# Recognition of a SIR2 family deacylase by a minibinder

The binder covers a largely hydrophobic surface of a SIR2 family NAD-dependent protein deacylase from Enterobacterales. Two target strands offer backbone hydrogen bonds, and the helices around them present aliphatic, aromatic and a few charged side chains. The 91-residue binder lays its own strand between those strands and sets helices on either side.

Target sequence: NDNKPLIASDFSESYAEWAWDGGTSRYPEQYFNGKSSKDIYIKHEIATLLNNLSDSVDFSAMEYTEEIEKLKKVRPHAIITTNYDDLLEKIFDNYQPIVGHNVVTVNYTTYGEIMKIHGSSKEPESIIITNEDYVEFYKRKKYISAKLLTYFVEHPLFFIG

Starting binder: GPYIFVFGEYGDEAMREILKEIKEFLRENGVRALYLKKKYRSEFLDDLIDVVENAESEEEQRAKILEVYAKYAKKSKNGVFDFDSFLKFLQ

Predicted complex (target, then binder):
């Protein structure tokens, strides 16, 4: 499990090789204009899978409807998540998702933010999964840490899930 | 309410690195963090809803939230949050 980023990097290389060698039609045309990361292809696959699964979720399902309604009623000041999928955004639909580069632009006292610290399936390029992603993430962690310090000073943290 | 919910795996590498970065600040300020076991989640949420719906002032709300925190920190004694042990787990 400590090898997840290295394993993801290996898969990412394979997806990129295939995308340029016969798999081009599977991906949006803009991924081939030289501006995209070499990892965009695996991230596109992950995002597509997660978005399809999320779109199929029936929030009225008996087994978790009561808990979801309770979550909405407690109205946390903000939400921090490592999840890529948009399920929390769908549950807390009046909360603003803050992804990747937007962390430094937000007002830390604002009610109703969802900080997606590993990126979002709605922004495939934002997904942090490969070894290279974690290297870049650590370069930006001071901004995430500053935001968390603001939250910690003002609000108790409840690790729910 | 005046609390932050954190979702995701607690052993997540990104979360561990963030917590290491701010470890000194957490220690100095006695940050209240509760790692809630799944079996207490529904009861915990009910208690928070009661605070949200019935507290008459911001001061009363904050005081009652600390009572909820203390109740569940105590109920989790066999898995009670120990901040030092959590930091060791992250290492």
């Amino acid at each position: 499990n400590d090898n997840k980023p290295l394993i993801a990097s290996d898969f990412s290389e394979s997806y990129a090789e295939w995308a340029w060698d016969g798999g081009t039609s599977r991906y949006p045309e803009q991924y081939f204009n030289g501006k995209s990361s070499k990892d965009i292809y695996i991230k596109h696959e992950i995002a597509t899978l997660l978005n399809n699964l999320s779109d199929s979720v029936d929030f009225s399902a008996m087994e978790y409807t009561e808990e979801i309604e309770k979550l909405k009623k407690v109205r946390p000041h903000a939400i921090i998540t490592t999840n890529y999928d948009d399920l929390l955004e769908k549950i807390f639909d009046n909360y603003q998702p803050i992804v990747g580069h937007n962390v430094v632009t937000v007002n830390y006292t604002t009610y109703g933010e969802i900080m997606k610290i590993h990126g979002s399936s709605k922004e495939p390029e934002s997904i942090i999964i490969t070894n290279e992603d974690y290297v870049e993430f650590y370069k930006r962690k001071k901004y995430i840490s500053a935001k968390l310090l603001t939250y910690f000073v003002e609000h108790p943290l409840f690790f729910i899930g | 309410g005046p609390y932050i919910f954190v979702f995701g795996e607690y052993g997540d590498e990104a979360m561990r690195e963030i917590l290491k970065e701010i470890k000194e600040f957490l220690r100095e300020n006695g940050v209240r963090a509760l790692y809630l076991k799944k079996k207490y989640r529904s009861e915990f949420l009910d208690d928070l809803i009661d605070v949200v719906e019935n507290a008459e002032s911001e001061e009363e709300q904050r005081a009652k939230i600390l009572e909820v925190y203390a109740k569940y920190a105590k109920k989790s004694k066999n898995g009670v949050f120990d901040f030092d042990s959590f930091l060791k787990f992250l290492q």

All structures and binding effects described here are computed, not measured. Each mutant is made from the best design so far, the incumbent, and compared with it.

## 1. L19M+L34E

The L19M+L34E variant is predicted to lose much of its affinity. In the starting design, L19 rests on target F152, while L34 pairs its backbone with target L157 and F159 and leans on F158. The mutant has no reliable pose. A charge beside the F158 ring may be costly, but the methionine could also contribute.

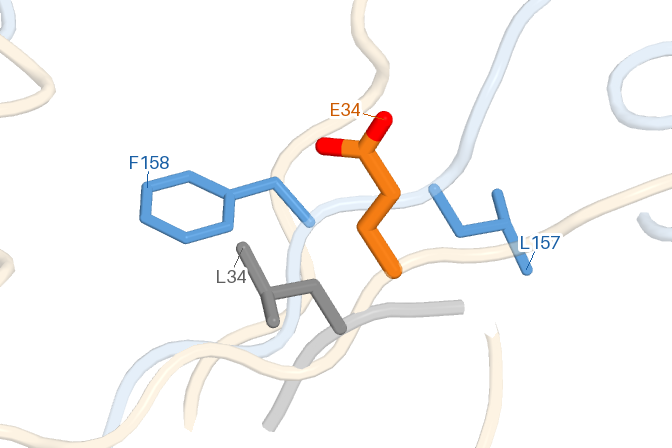
L34E beside target L157 and F158, with the old side chain gray, the new one orange and target residues blue. In every panel, a dashed line is a polar contact in that particular model; only those that persist from model to model count as bonds in the text.

## 2. L26I+R41K+L45T

In silico, L26I+R41K+L45T should lower affinity sharply. Binder L26 touches target F152, R41 hydrogen-bonds to the backbone of target I160, and L45 lies against target K70, L71 and V74. Again the model cannot place the binder with confidence. Threonine is smaller and more polar than leucine, and lysine has less reach than arginine, so helix 2 may lose its hold.

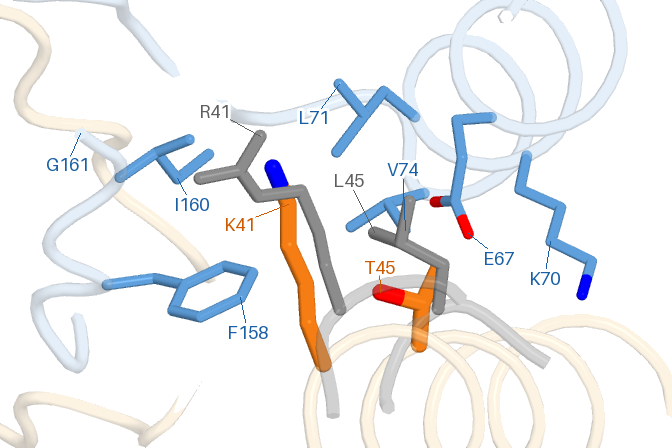
L45T and R41K among target K70, L71, V74 and I160.

## 3. V6Q+F7Y+S42D

With V6Q+F7Y+S42D, the binder likely ranks alongside the incumbent, which stays. The pose shifts: Q6 takes over F7's backbone bonds to target I80 and T82 and its packing on L88 and I160, leaving Y7 at the margin. The strand appears to slip by one residue. In helix 2, D42 turns a hydrogen bond with target K70 into a salt bridge.

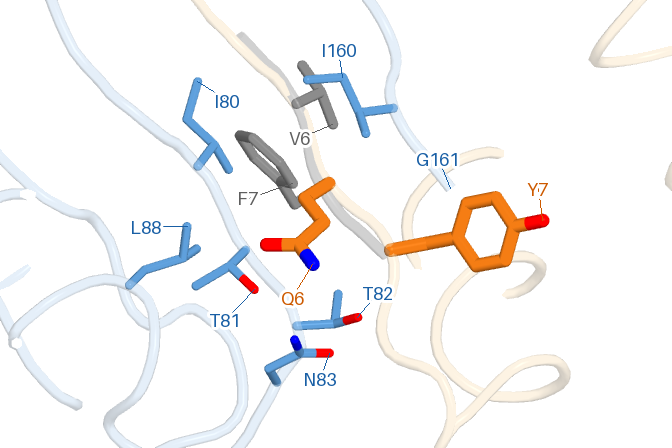
V6Q and F7Y near target I80, T82, L88 and I160.

## 4. S85E

The S85E variant is expected to gain affinity and becomes the incumbent. Neither serine nor glutamate at this position in helix 4 makes lasting contact with the target, and binder F5 loses its contact with target L71. The contacts do not explain the gain.

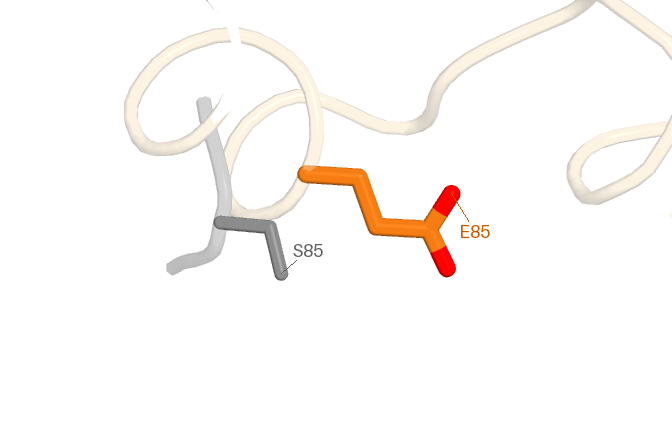
S85E, with the old binder laid onto the new pose and no target residue close enough to draw.

## 5. A14G+M15Q+I22M

In silico, A14G+M15Q+I22M should lower affinity. In helix 1, A14 sits against target H118 and F137, and I22 against target S145, L149 and F152. Glycine keeps only a backbone bond to target Y138, and M22 makes no steady contact. Q15 reaches target H118, but this probably cannot repay the lost nonpolar packing.

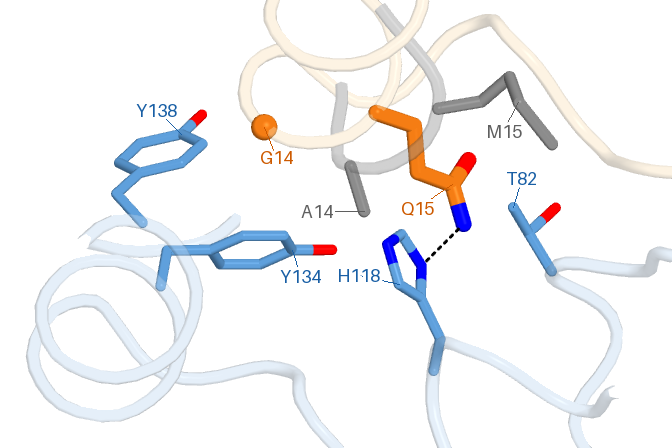
A14G and M15Q near target T82, H118, Y134 and Y138, with the old binder laid onto the new pose.

## 6. P2N+I4N

With P2N+I4N, the binder likely ranks far below the incumbent. Binder I4 fills a pocket formed by target A78, I80, Y151, H155 and L157. N4 keeps the strand pairing and hydrogen-bonds to the backbone of target A78 and Y151, but packs only against Y151. N2 engages target H155, which proline merely grazed. The new polar bonds seem a poor exchange for a filled hydrophobic pocket.

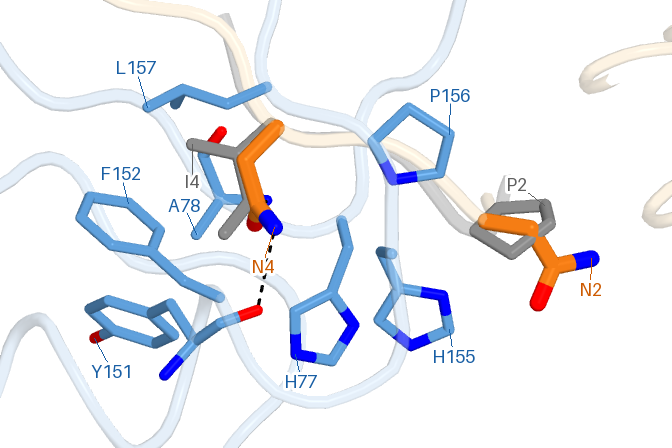
I4N and P2N beside target A78, Y151, H155 and L157.

## 7. E13K+A14I+L36I

The E13K+A14I+L36I variant is predicted to gain affinity, and all three replacements are carried forward. I14 keeps alanine's contacts with target H118 and F137 and extends to I117, I128 and Y134. K13 gives up glutamate's hydrogen bond to target Y138, and I36 repeats leucine's contacts. Binder E17 also gains a salt bridge with target K141. Fuller packing at position 14 is a plausible cause, though it is not tested alone.

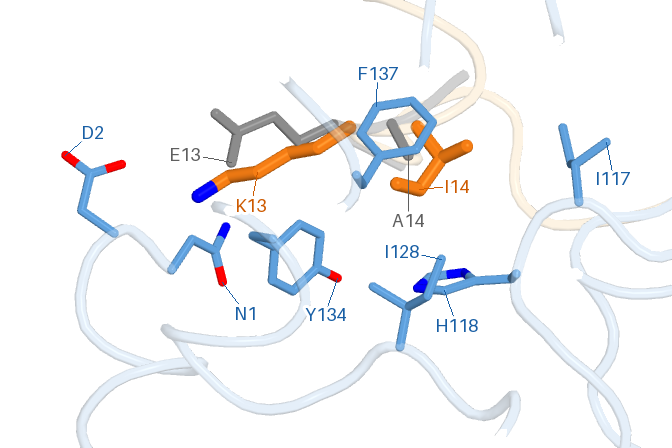
A14I and E13K, with target I117, H118, I128, Y134 and F137.

## 8. Y3A+I4L

In silico, Y3A+I4L should lower affinity greatly. Binder Y3 covers target V74, P76 and F158 and bonds to the backbone of V74 and H77, whereas A3 touches only target F152. L4 leaves the isoleucine's pocket for target P76 and F158 and loses its backbone bonds to P156 and F158. The start of the strand seems to fall out of register.

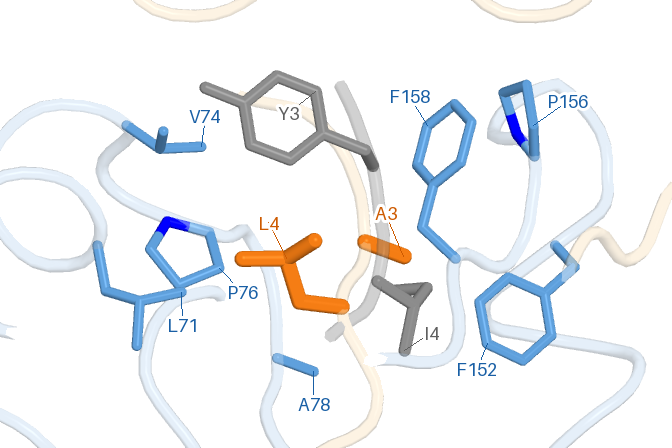
I4L and Y3A near target V74, P76, F152 and F158.

## 9. I4L+I14S

With I4L+I14S, the binder likely ranks well below the incumbent. This time L4 stays in the pocket, exchanging target I80 for F152. S14 hydrogen-bonds to target H118 and still touches F137, but no longer reaches I117, I128 or Y134. Both the emptier site around position 14 and leucine's weaker preference for strands may matter.

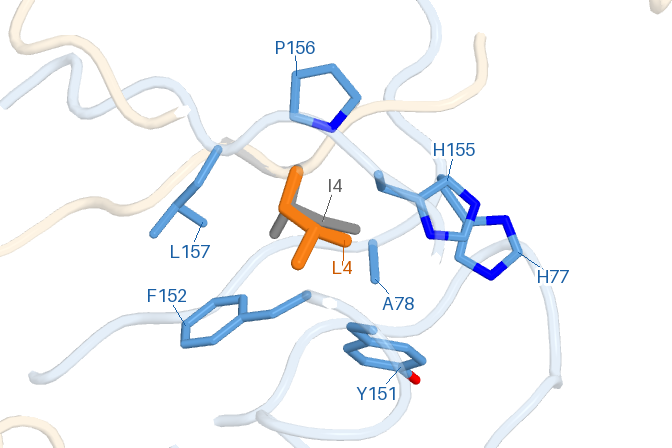
I4L among target A78, Y151, F152, H155 and L157.

## 10. G8D+I14V+A33Y

The G8D+I14V+A33Y variant is expected to suffer a large loss of affinity. V14, one carbon smaller than isoleucine, misses target I128 and Y134. D8 adds a hydrogen bond to target T82, and Y33 touches target L157 as alanine did. Reduced packing may contribute, as may the loss of a flexible glycine just after the strand.

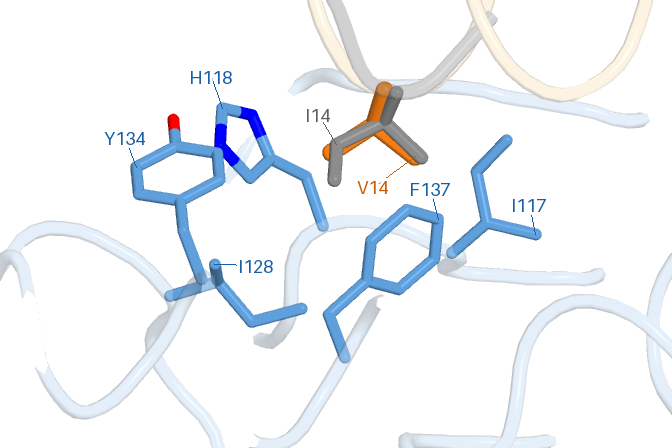
I14V against target I117, H118, I128, Y134 and F137.

## 11. S42D+F44V

In silico, S42D+F44V should weaken binding. D42 again forms a salt bridge with target K70, but binder D46 stops packing on that lysine. V44 does not reach target F158, which F44 touched. Since S42D also appears in the neutral third mutant, the missing aromatic contact is the likelier cause.

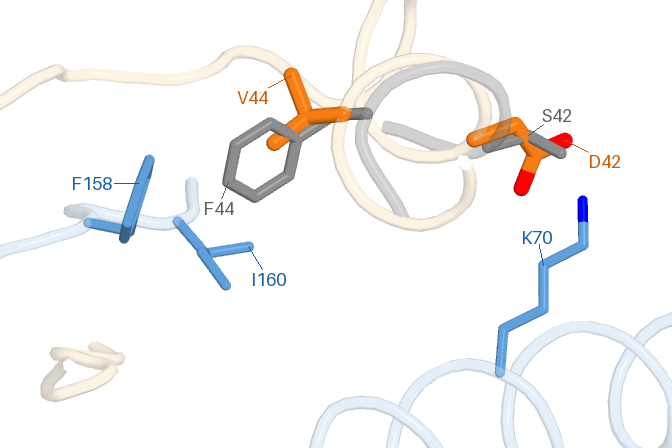
S42D and F44V near target K70, F158 and I160.

## 12. L19A+E21V

With L19A+E21V, the binder likely ranks below the incumbent. L19 only brushes target F152 and F159, and alanine loses even that. V21 lies against target K141 and S145 but cannot make glutamate's hydrogen bond to the serine. This polar edge may suit an acid better, and valine is also a poorer helix former.

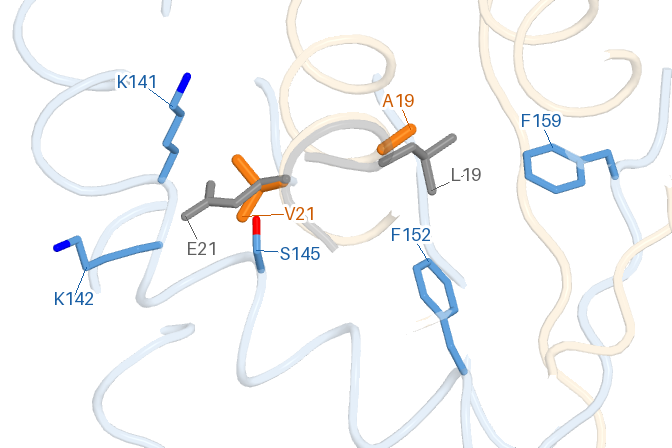
E21V and L19A near target K141, S145, F152 and F159.

## 13. L34Y

The L34Y variant is predicted to bind far more weakly. Tyrosine keeps leucine's backbone bonds to target L157 and F159 and its contact with F158, so the contacts offer little explanation. Taken with the mutant containing L34E, the result suggests that this position prefers a compact, wholly nonpolar side chain.

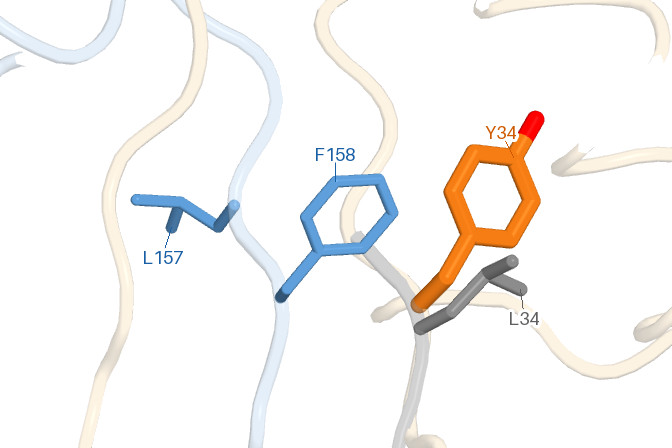
L34Y beside target L157 and F158.

## 14. F5Y

In silico, F5Y should lower affinity steeply. Binder F5 nestles among target L71, V74, P76, F158 and I160, with its backbone bonded to A78 and I80. Y5 loses those bonds and only skims target I80 and F158, while neighbouring binder residues also lose packing. The hydroxyl is the sole chemical change, so the pocket probably lacks either room or a polar partner for it.

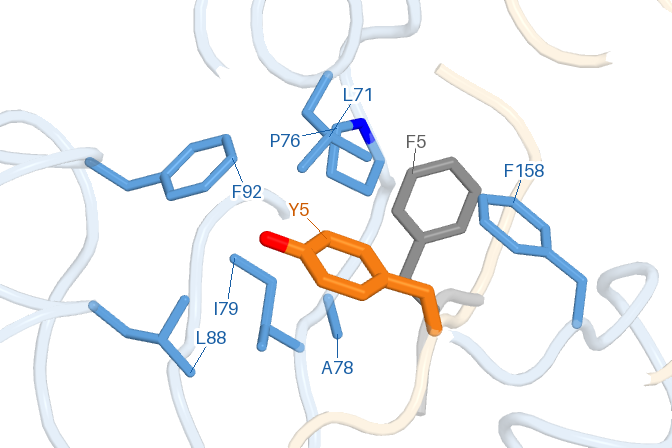
F5Y among target L71, P76, A78, I79 and F158.

## 15. Y3P+I4V

With Y3P+I4V, the binder likely ranks above the incumbent and takes its place. P3 gives up tyrosine's contacts with target P76 and F158, but keeps the backbone bond to H77 and rests on V74 and P156. V4 preserves the strand pairing and nearly all of isoleucine's packing, and binder F5 now reaches target I79. Proline may stiffen the approach to the strand, while valine retains the β-branching that leucine and asparagine lack. Their contributions cannot be separated.

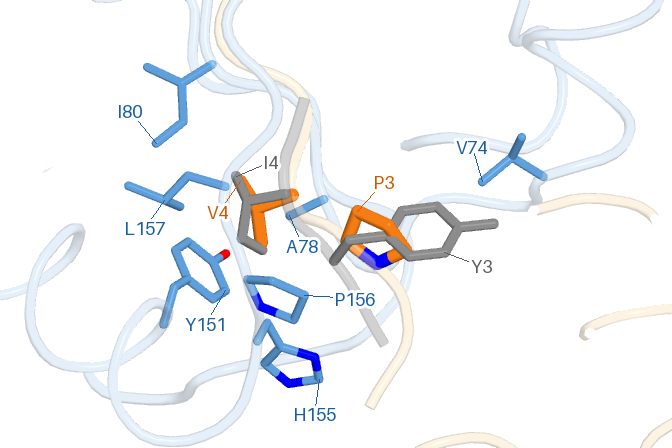
I4V and Y3P among target V74, A78, I80, Y151 and P156.

## 16. F7Y+N29K+A33G

The F7Y+N29K+A33G variant is expected to lose a great deal of affinity. Y7 still touches target L88 but loses phenylalanine's packing on I79, T81 and I160 and its backbone bond to T82. K29 and G33 both release target F152, and G33 also releases L157. F7Y occurs in the neutral third mutant too, in a shifted pose, so it cannot be blamed alone.

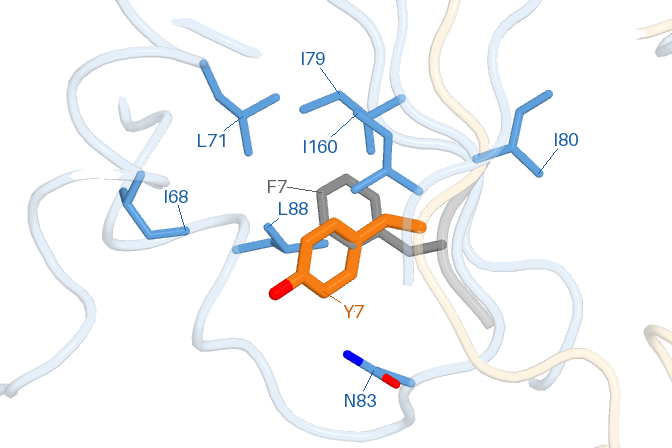
F7Y among target I79, I80, L88 and I160.

## What the target asks of a binder

The best design is the fifteenth mutant, which carries Y3P+I4V+E13K+A14I+L36I+S85E. It has a confidently modelled interface and is predicted to bind far better than the starting design.

Final binder: GPPVFVFGEYGDKIMREILKEIKEFLRENGVRALYIKKKYRSEFLDDLIDVVENAESEEEQRAKILEVYAKYAKKSKNGVFDFDEFLKFLQ

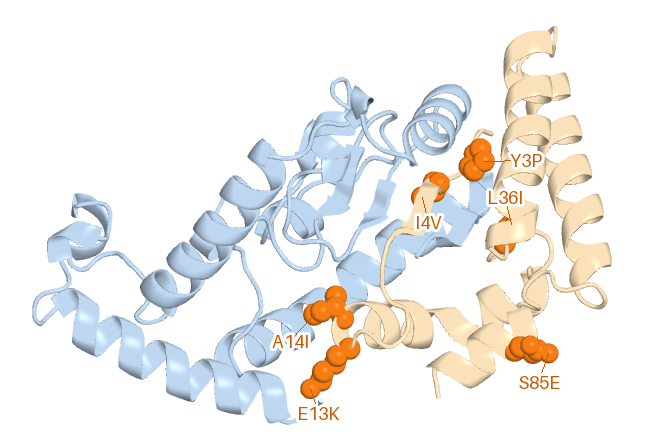
The final complex, with the target pale blue, the binder pale orange and the side chains that differ from the start as orange spheres.

The predictions favor a hydrophobic binder strand paired with the target backbone at A78 to T82 on one side and P156 to I160 on the other. Binder position 4 suits a β-branched nonpolar residue, with valine following proline in the best design. Position 5 needs phenylalanine rather than tyrosine, and phenylalanine at 7 gives the fuller packing.

Around the strand, the favored binder has isoleucine at 14 reaching target I128 and Y134, isoleucine at 22 against target L149, leucine at 34, and F44 and L45 near target F158. Charge belongs at the edges, where binder E17 and E21 meet target K141 and binder D46 meets target K70. Most of these preferences are inferred from combined replacements, and the benefit of E85 remains unexplained.

The changes to avoid are polar groups in the nonpolar pockets, tyrosine at binder position 34, and smaller side chains at 14 or 44. In these models, a new hydrogen bond or salt bridge seldom makes up for lost hydrophobic packing.